Sequence changes in an antibody Fv modelled against an anti-sigma factor antagonist

Target, an anti-sigma factor antagonist from the Terrabacteria group (residues unprefixed): MEIITKTEGNKATMEISGWLDTQTAPQLGEALSGLEDSITSLVFDFTNLEYISSAGLRQVIVAYKKMAQKDGFKIINVSDEVYDVFSLTGFDSKIDIQKK

Starting Fv (heavy chain H: and light chain L:, each numbered sequentially): VH: QVQLVQSGAEVKKPGASVKVSCKAFGYIDDDDYVHWVRQAPGQGLEWVGWIFPFVDFPNYAQKFQGRVTMTRDTSISTAYMELSRLRSDDTAVYYCARDGDDGEDLGIWGQGTMVTVSS VL: DIQMTQSPSSVSASVGDRVTIACRASESIYNYLNWYQQRPGKAPQLLIYAASTLYSGVPSRFSGSGSGTDFTLTINSLQPEDFATYYCQQEFGVFLTFGGGTKLEIK

This is the structural model for those sequences.
């Protein structure tokens, strides 16, 4: 799994590639904990994300909560297969999740 | 270490309902999911479903749709599974389970709650 | 639903033996397979996750292998405490499923 973080002002975009699961989720957790306090808006770019497990969903919760009292959090460029996980688990009713 | 402590054994008649509780102790993330798994005497493990408290949106195995309700009370770190219209083949030990220290599903299990359904 | 098939359903072995248990998925689950041990009257305990990664505190005589649809749990040099029932379980899908179990009995 690869994470590329791009920052512009108070906004961060994390490009997350590959498989987000039990073995890779800690890498995302570390990236989230490393965000500067000045970041108030966060975007996950899932253009190249192929899979998300329950461990990945927990990191999505961490990201959401981190931005809940700020300018917010959204997920973009989600494949049909990954979106189905969000839909089946109800995450798309609470988080702004956009398909490719 | 998180520990899961379940409510005590239940004896029910066919047609009744049962509500099993699962209380978490230790380092608790109340937004983490809870799974329910059952095991009939002498039989294998059967996944019943899960609830992800963050979205308050349970997912049930097809076999239990319409008869099971999973809820939680985060103020007391407790999850519940209620099974209605009980039948004799619902006699089983019911386990709750949560993620382990490495974030894997079903790493930490409750002690189980025996539910006996008999006329 | 992803169906999990274990074989054999039971096996008899002696202390010190090497035992192999198989698990097959109805479709590719990649490496998202877990193994559990259940002693009589006890809750299941996780042994292996991600097909081959030993859970914390699990003895090294346990090992897992496989990917895709075919998986194996191996127990080297059986100990008295290893006589139990073993379950595989997939977590690739949102809906989890278990194999039917393999009962390991003392000869």
């Amino acid at each position: 799994m690869e994470i590329i973080t791009k920052t512009e002002g108070n906004k961060a975009t994390m490009e997350i590639s590959g498989w987000l699961d039990t073995q890779t989720a800690p890498q995302l957790g570390e990236a989230l904990s490393g965000l500067e306090d000045s970041i108030t808006s966060l975007v996950f770019d899932f253009t190249n994300l192929e899979y998300i497990s329950s461990a990945g969903l927990r990191q999505v919760i961490v990201a959401y909560k981190k931005m809940a009292q700020k300018d917010g959090f959204k997920i973009i460029n989600v494949s049909d297969e990954v979106y189905d996980v969000f839909s089946l688990t109800g995450f798309d009713s609470k988080i702004d999740i956009q398909k490719k | 270490q998180v520990q899961l402590v379940q409510s005590g054994a239940e004896v029910k008649k066919p047609g009744a309902s049962v509500k099993v509780s699962c209380k978490a102790f230790g380092y608790i993330d109340d937004d983490d999911y809870v799974h329910w798994v059952r095991q009939a005497p002498g039989q294998g493990l059967e996944w019943v479903g899960w609830i992800f408290p963050f979205v308050d949106f349970p997912n049930y195995a097809q076999k239990f749709q319409g008869r099971v309700t999973m809820t939680r009370d985060t103020s007391i770190s407790t999850a519940y599974m209620e099974l209605s219209r009980l039948r004799s083949d619902d006699t089983a030990v019911y386990y709750c389970a949560r993620d382990g220290d490495d974030g894997e599903d079903l790493g930490i299990w409750g002690q189980g709650t025996m539910v006996t359904v008999s006329s | 639903d992803i169906q999990m098939t274990q074989s054999p359903s039971s096996v008899s072995a002696s202390v010190g033996d090497r035992v192999t248990i198989a698990c097959r998925a109805s479709e590719s689950i990649y490496n998202y397979l877990n193994w559990y041990q259940q002693r009589p009257g006890k809750a299941p305990q996780l042994l292996i996750y991600a097909a081959s990664t030993l859970y914390s505190g699990v003895p090294s005589r346990f090992s897992g292998s496989g990917s895709g649809t075919d998986f194996t749990l191996t127990i080297n040099s059986l100990q008295p405490e290893d006589f139990a029932t073993y379950y595989c379980q997939q977590e690739f899908g949102v809906f989890l499923t278990f194999g039917g179990g393999t009962k390991l009995e003392i000869k």

All structures were predicted, and every binding outcome was inferred from them rather than measured.

The first mutant, H:F52L/H:F57K/H:D102N, had a positive predicted effect relative to the starting Fv and became the reference. In CDR-H2, the smaller H:L52 stayed against target I61 and F91 but no longer reached L57. H:K57 exchanged ring packing on T89 and G90 for a hydrogen bond to the L88 backbone, and may have better suited the polar end of that helix. H:N102 in CDR-H3 only grazed T22, as the aspartate had. The gain could not be assigned to any one change.

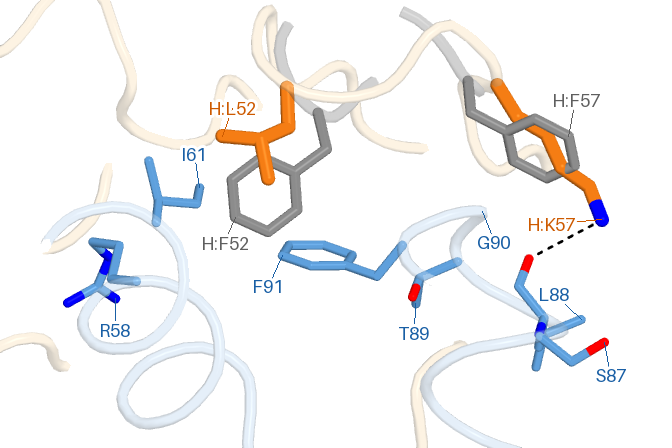
H:F52L/H:F57K beside target I61, L88, T89 and F91, with old side chains in gray, new ones in orange and target residues in blue. Dashes in these pictures mark polar contacts in a single prediction; the text goes by what most predictions agree on, which may be fewer bonds.

For H:D31W/H:Y33E/H:G103Y, the predicted effect was negative. In CDR-H1, H:W31 lay against I61 and K65 but gave up the salt bridge to K65, and H:E33 lost the tyrosine's packing on S54. H:Y103 in CDR-H3 reached A55 and R58. The added aromatic surface apparently did not make up for the losses.

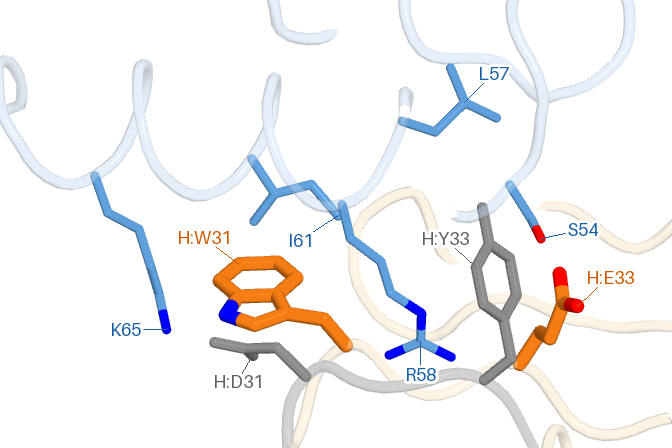
H:D31W/H:Y33E with target S54, R58, I61 and K65.

H:D32G/H:V55Y/L:Y30F/L:Y32F had a strongly negative predicted effect. The complex could not be modelled reliably, so only the old contacts were known. H:D32 had paired with R58, H:V55 had rested on G90 and F91, and the CDR-L1 tyrosines had flanked W19, with L:Y32 also hydrogen-bonding to D21. Lost polar contacts or crowding by the bulky H:Y55 were possible causes.

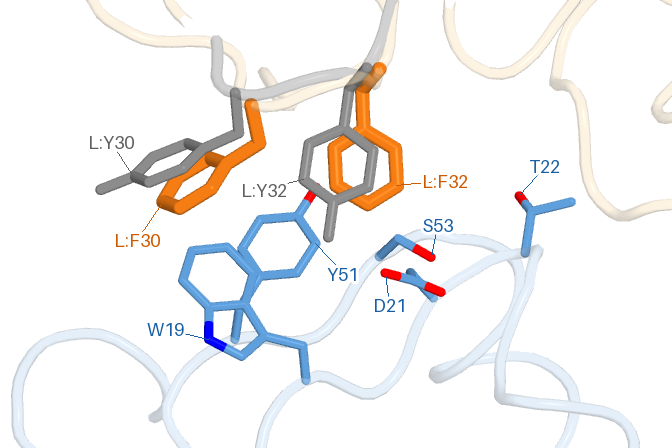
L:Y30F/L:Y32F superimposed on the reference pose, near target W19, D21 and Y51.

The predicted effect of H:F54L/H:G103A/L:Y55H/L:F95L was negative. H:F54 in CDR-H2 had sat among I61, Y64, F91, K94 and I95, with a backbone hydrogen bond to K94, whereas leucine kept only I61 and Y64. In CDR-L3, L:L95 lost the ring's contact with L88. H:A103 gained A55, and neither residue at L:55 engaged the target steadily. Reduced hydrophobic burial was a plausible explanation.

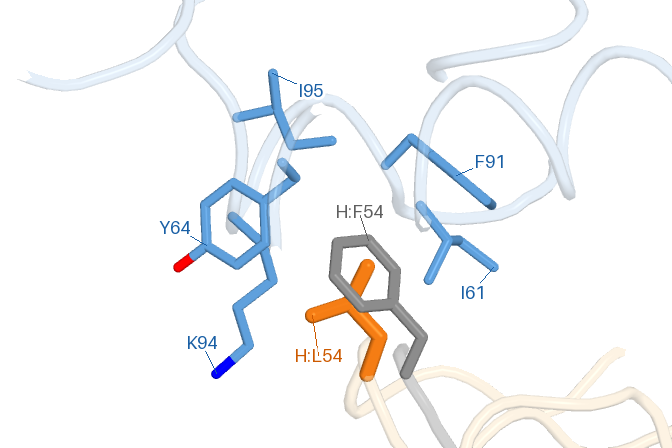
H:F54L among target I61, Y64, F91, K94 and I95.

Made alone, H:F54L also gave a negative predicted effect. The contacts with F91, K94 and I95 again disappeared. Leucine preserved hydrophobic character but seemed too small to span this largely nonpolar patch as the phenyl ring did.

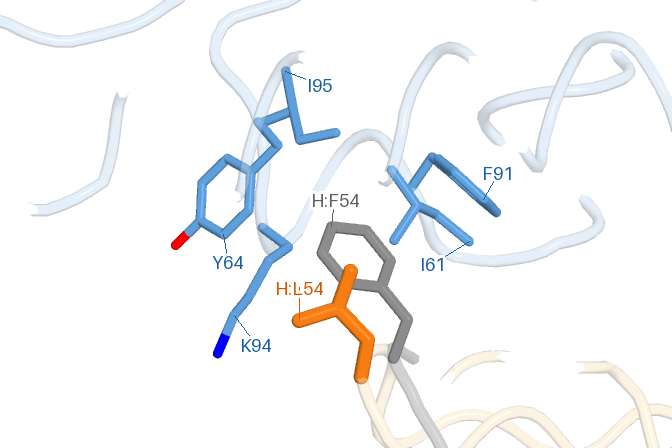
The single change H:F54L with target I61, Y64, F91, K94 and I95.

With H:F54W, the predicted effect was again negative. The indole retained the phenylalanine's contacts, so local packing did not explain the result. H:D105 in CDR-H3 lost its hydrogen bond to S54, perhaps because the larger ring shifted the Fv.

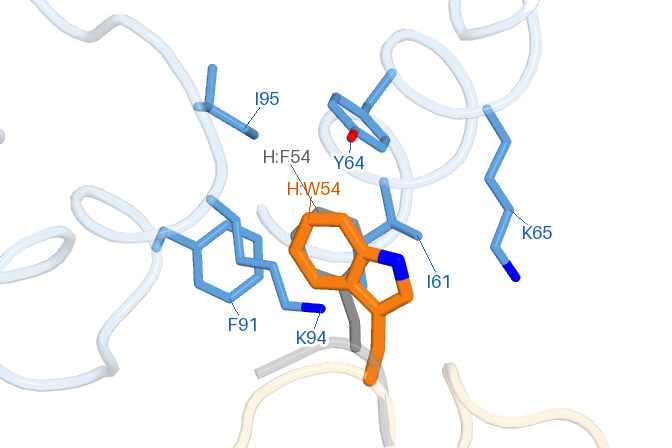
H:F54W amid target I61, Y64, F91 and K94.

L:T53N was neutral in its predicted effect and was not retained. Both threonine and asparagine only brushed Q23, consistent with this CDR-L2 position lying at the rim of the interface.

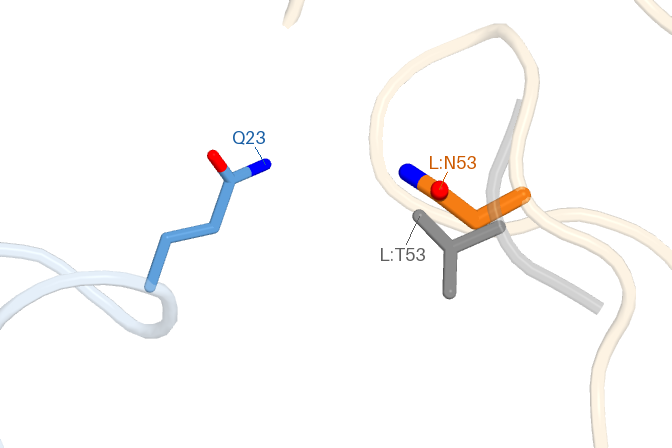
L:T53N next to target Q23.

A strongly negative effect was predicted for H:F54K/H:V55Y/L:Y30V/L:F92L. No dependable model of the complex emerged. The changes removed the rings that had met the I61 and F91 patch (H:F54), W19 (L:Y30) and Y51 (L:F92), and a charged lysine was probably ill suited to that patch. Both mutants without a reliable pose carried H:V55Y and a change at L:Y30, but neither position was isolated in them.

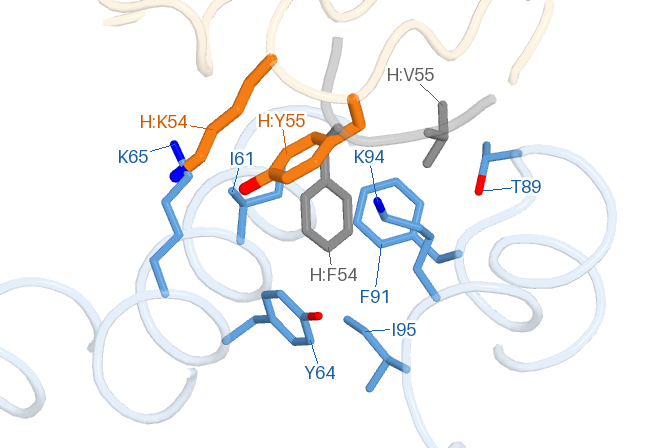
H:F54K/H:V55Y superimposed on the reference pose, near target I61, Y64, T89 and F91.

H:E104D/L:G93R/L:V94F produced a positive predicted effect and became the reference. In CDR-H3, H:E104 had hardly reached T22, whereas the shorter aspartate hydrogen-bonded to the backbone of T22, S54 and A55 and to the side chains of T22, S53 and S54. Such a cluster of amides and hydroxyls at the start of a helix generally suits a carboxylate. H:D105 lost its own bond to S54. In CDR-L3, L:F94 kept the valine's contacts with L88 and T89 and extended to S53, S54, L57 and V85, while L:R93 formed a backbone hydrogen bond to Y51 that glycine had lacked. Either loop could have supplied the gain.

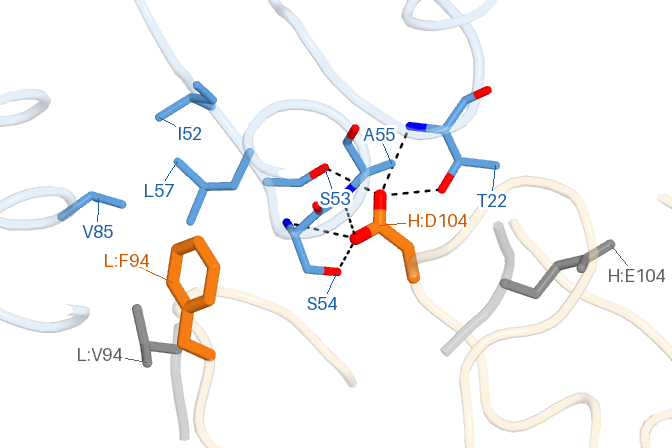
H:E104D/L:V94F with target T22, S53, S54, A55, L57 and V85.

For H:D104L, the predicted effect was roughly neutral, and aspartate was kept. Leucine lost most of the polar network, leaving packing and a backbone hydrogen bond at S54. Meanwhile H:D30 took over the K65 salt bridge from H:D31, which moved onto R58. The contacts did not readily explain this tolerance, which suggested that the aspartate network mattered less than its extent implied.

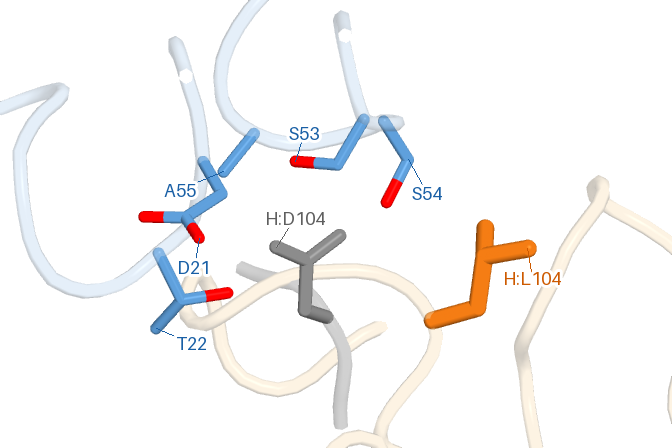
H:D104L beside target T22, S53, S54 and A55.

The predicted effect of H:V55T was positive, and this mutant became the reference. Threonine, nearly the same shape as valine, preserved the contacts with G90 and F91, and added packing on T89 and a hydrogen bond to its backbone. Nearby, H:K57 settled against T89 and G90. The hydroxyl probably satisfied an exposed backbone group without requiring extra room.

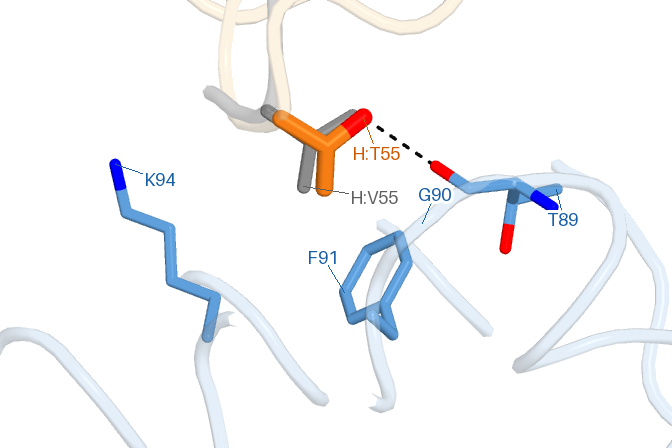
H:V55T with target T89, G90 and F91.

H:V34I/H:F54W/H:G103A had a negative predicted effect. H:W54 added I95 to the phenylalanine's contacts, H:A103 lost the glycine's backbone hydrogen bond to T22, and H:34 made no lasting target contact with either side chain. Tryptophan had been unfavorable alone and probably contributed here too.

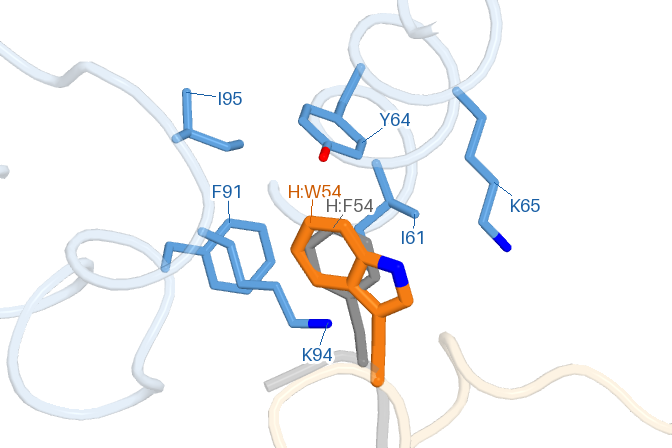
H:F54W with target I61, Y64, F91, K94 and I95.

For H:D32F/H:Y33F/L:Y32F/L:Y55Q, a positive effect was predicted, and all four changes entered the reference. H:F32 lost the salt bridge to R58 but still lay against that residue. H:F33 extended from S54 to L57 and T89, possibly because removing the hydroxyl let the ring sit closer to nonpolar surface. L:F32 gave up the hydrogen bond to D21, kept its packing on W19, D21 and Y51, and added S53. L:Q55 remained outside the interface. The lost polar bonds thus appeared dispensable in this background, making L:Y32F less likely to have caused the earlier loss of pose by itself.

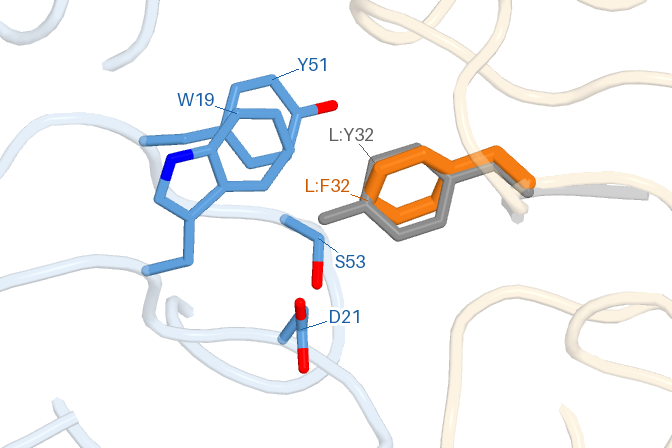
L:Y32F among target W19, D21, Y51 and S53.

H:F33R/H:G103A/L:F92M had little predicted effect, and the reference stood. H:R33 replaced ring packing with a hydrogen bond to S54, and L:M92 left W19 and only skimmed Y51. H:A103 switched its backbone hydrogen bond from T22 to S54 and met A55 and R58, while H:D31 gained a salt bridge to R58. Gains and losses may have cancelled.

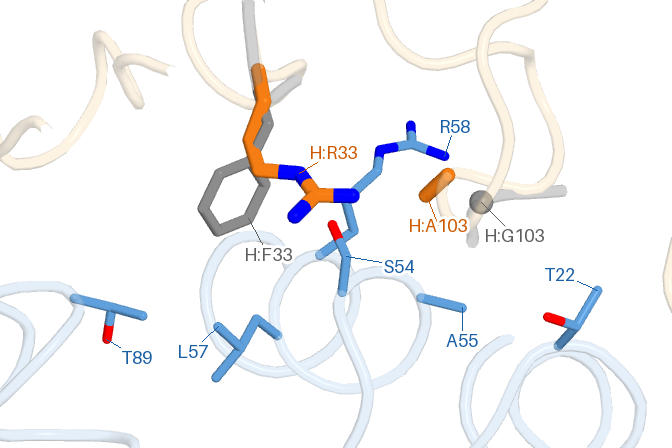
H:F33R/H:G103A near target T22, S54, A55 and R58.

With H:F54D/L:F92L/L:F95H, the predicted effect was strongly negative. H:D54 formed a salt bridge to K65 and still touched F91, but lost I61, Y64 and K94. L:L92 kept Y51 but not W19, and L:H95 lost L88. An exposed ion pair was probably poor compensation for weakened aromatic packing in both chains.

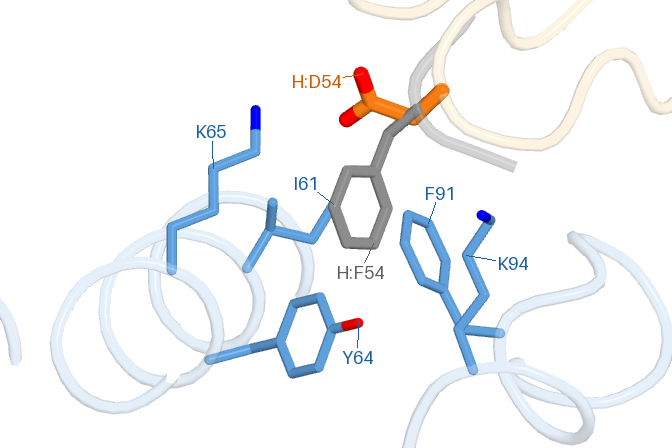
H:F54D with target I61, Y64, K65, F91 and K94.

H:F33Y/H:G103Q/H:D104Q likewise gave a strongly negative predicted effect. The restored H:Y33 lost L57 and T89, H:Q103 lay against T22 without the glycine's backbone hydrogen bond, and H:Q104 exchanged the aspartate network for simple contact with S54. Because leucine had been tolerated at H:104, the loss of that network was unlikely to be the whole explanation.

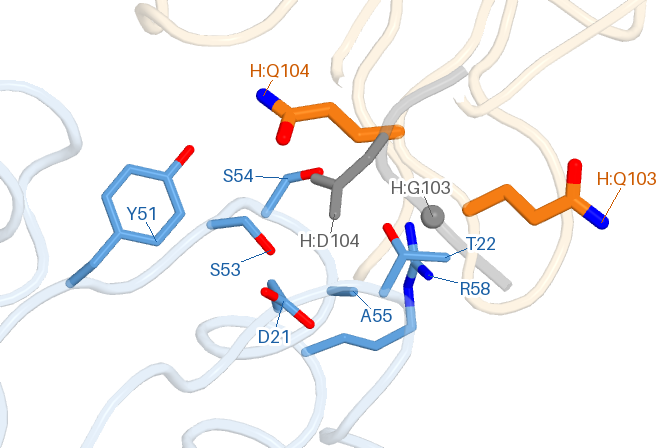
H:G103Q/H:D104Q beside target T22, S53, S54 and A55.

A negative effect was predicted for H:T55A/H:N102E/H:D104I. H:A55 kept only G90, losing F91 and the hydrogen bond to the T89 backbone. H:E102 and H:I104 lost their predecessors' hydrogen bonds and scarcely reached T22. The earlier benefit of H:V55T suggested that removing the threonine accounted for part of the decline.

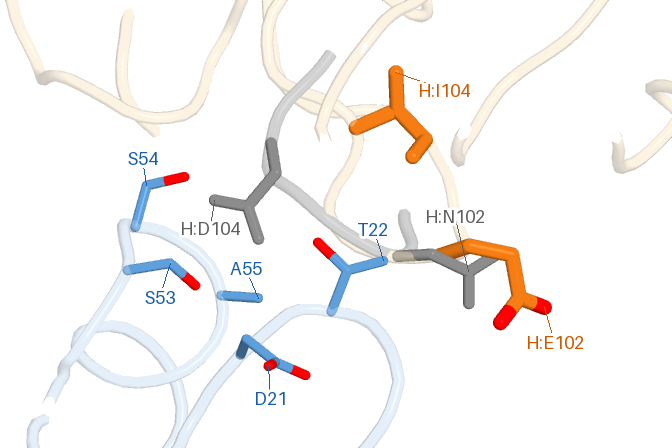
H:N102E/H:D104I near target T22, S53, S54 and A55.

The best design overall was the reference established by H:D32F/H:Y33F/L:Y32F/L:Y55Q, which also carried H:F52L/H:F57K/H:D102N, H:E104D/L:G93R/L:V94F and H:V55T. Its predicted binding was far better than that of the starting Fv, and its interface was modelled with confidence.

Final Fv: VH: QVQLVQSGAEVKKPGASVKVSCKAFGYIDDDFFVHWVRQAPGQGLEWVGWILPFTDKPNYAQKFQGRVTMTRDTSISTAYMELSRLRSDDTAVYYCARDGDNGDDLGIWGQGTMVTVSS VL: DIQMTQSPSSVSASVGDRVTIACRASESIYNFLNWYQQRPGKAPQLLIYAASTLQSGVPSRFSGSGSGTDFTLTINSLQPEDFATYYCQQEFRFFLTFGGGTKLEIK

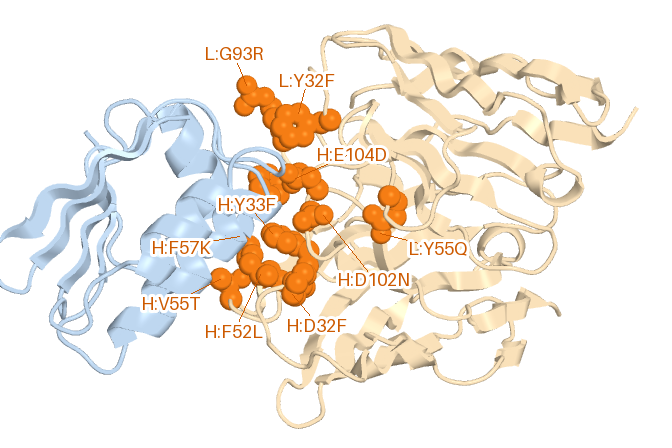
The final complex, with the target in pale blue, the Fv in pale orange and side chains that differ from the start as orange spheres.

The predictions favored a binder that set well-fitted aromatic rings on the target's nonpolar surfaces and polar groups against its exposed backbone. The clearest evidence, from single changes, supported phenylalanine at H:54 against I61, Y64, F91 and K94, and threonine at H:55 against the T89 backbone. Combined changes supported phenylalanine at H:33 and L:94 near L57 and T89, leucine at H:52 on F91, and lysine at H:57 by the L88 backbone. They were also consistent with keeping rings at L:30, L:32 and L:92 around W19 and Y51, and at L:95 on L88. Aspartate at H:104 matched the polar site around T22 and S54, although leucine was tolerated. The predictions disfavored leucine or tryptophan at H:54 and, within combinations, a charge at H:54, tyrosine or alanine at H:55, large side chains at H:103, and the removal of rings from CDR-H2 and CDR-L3 together.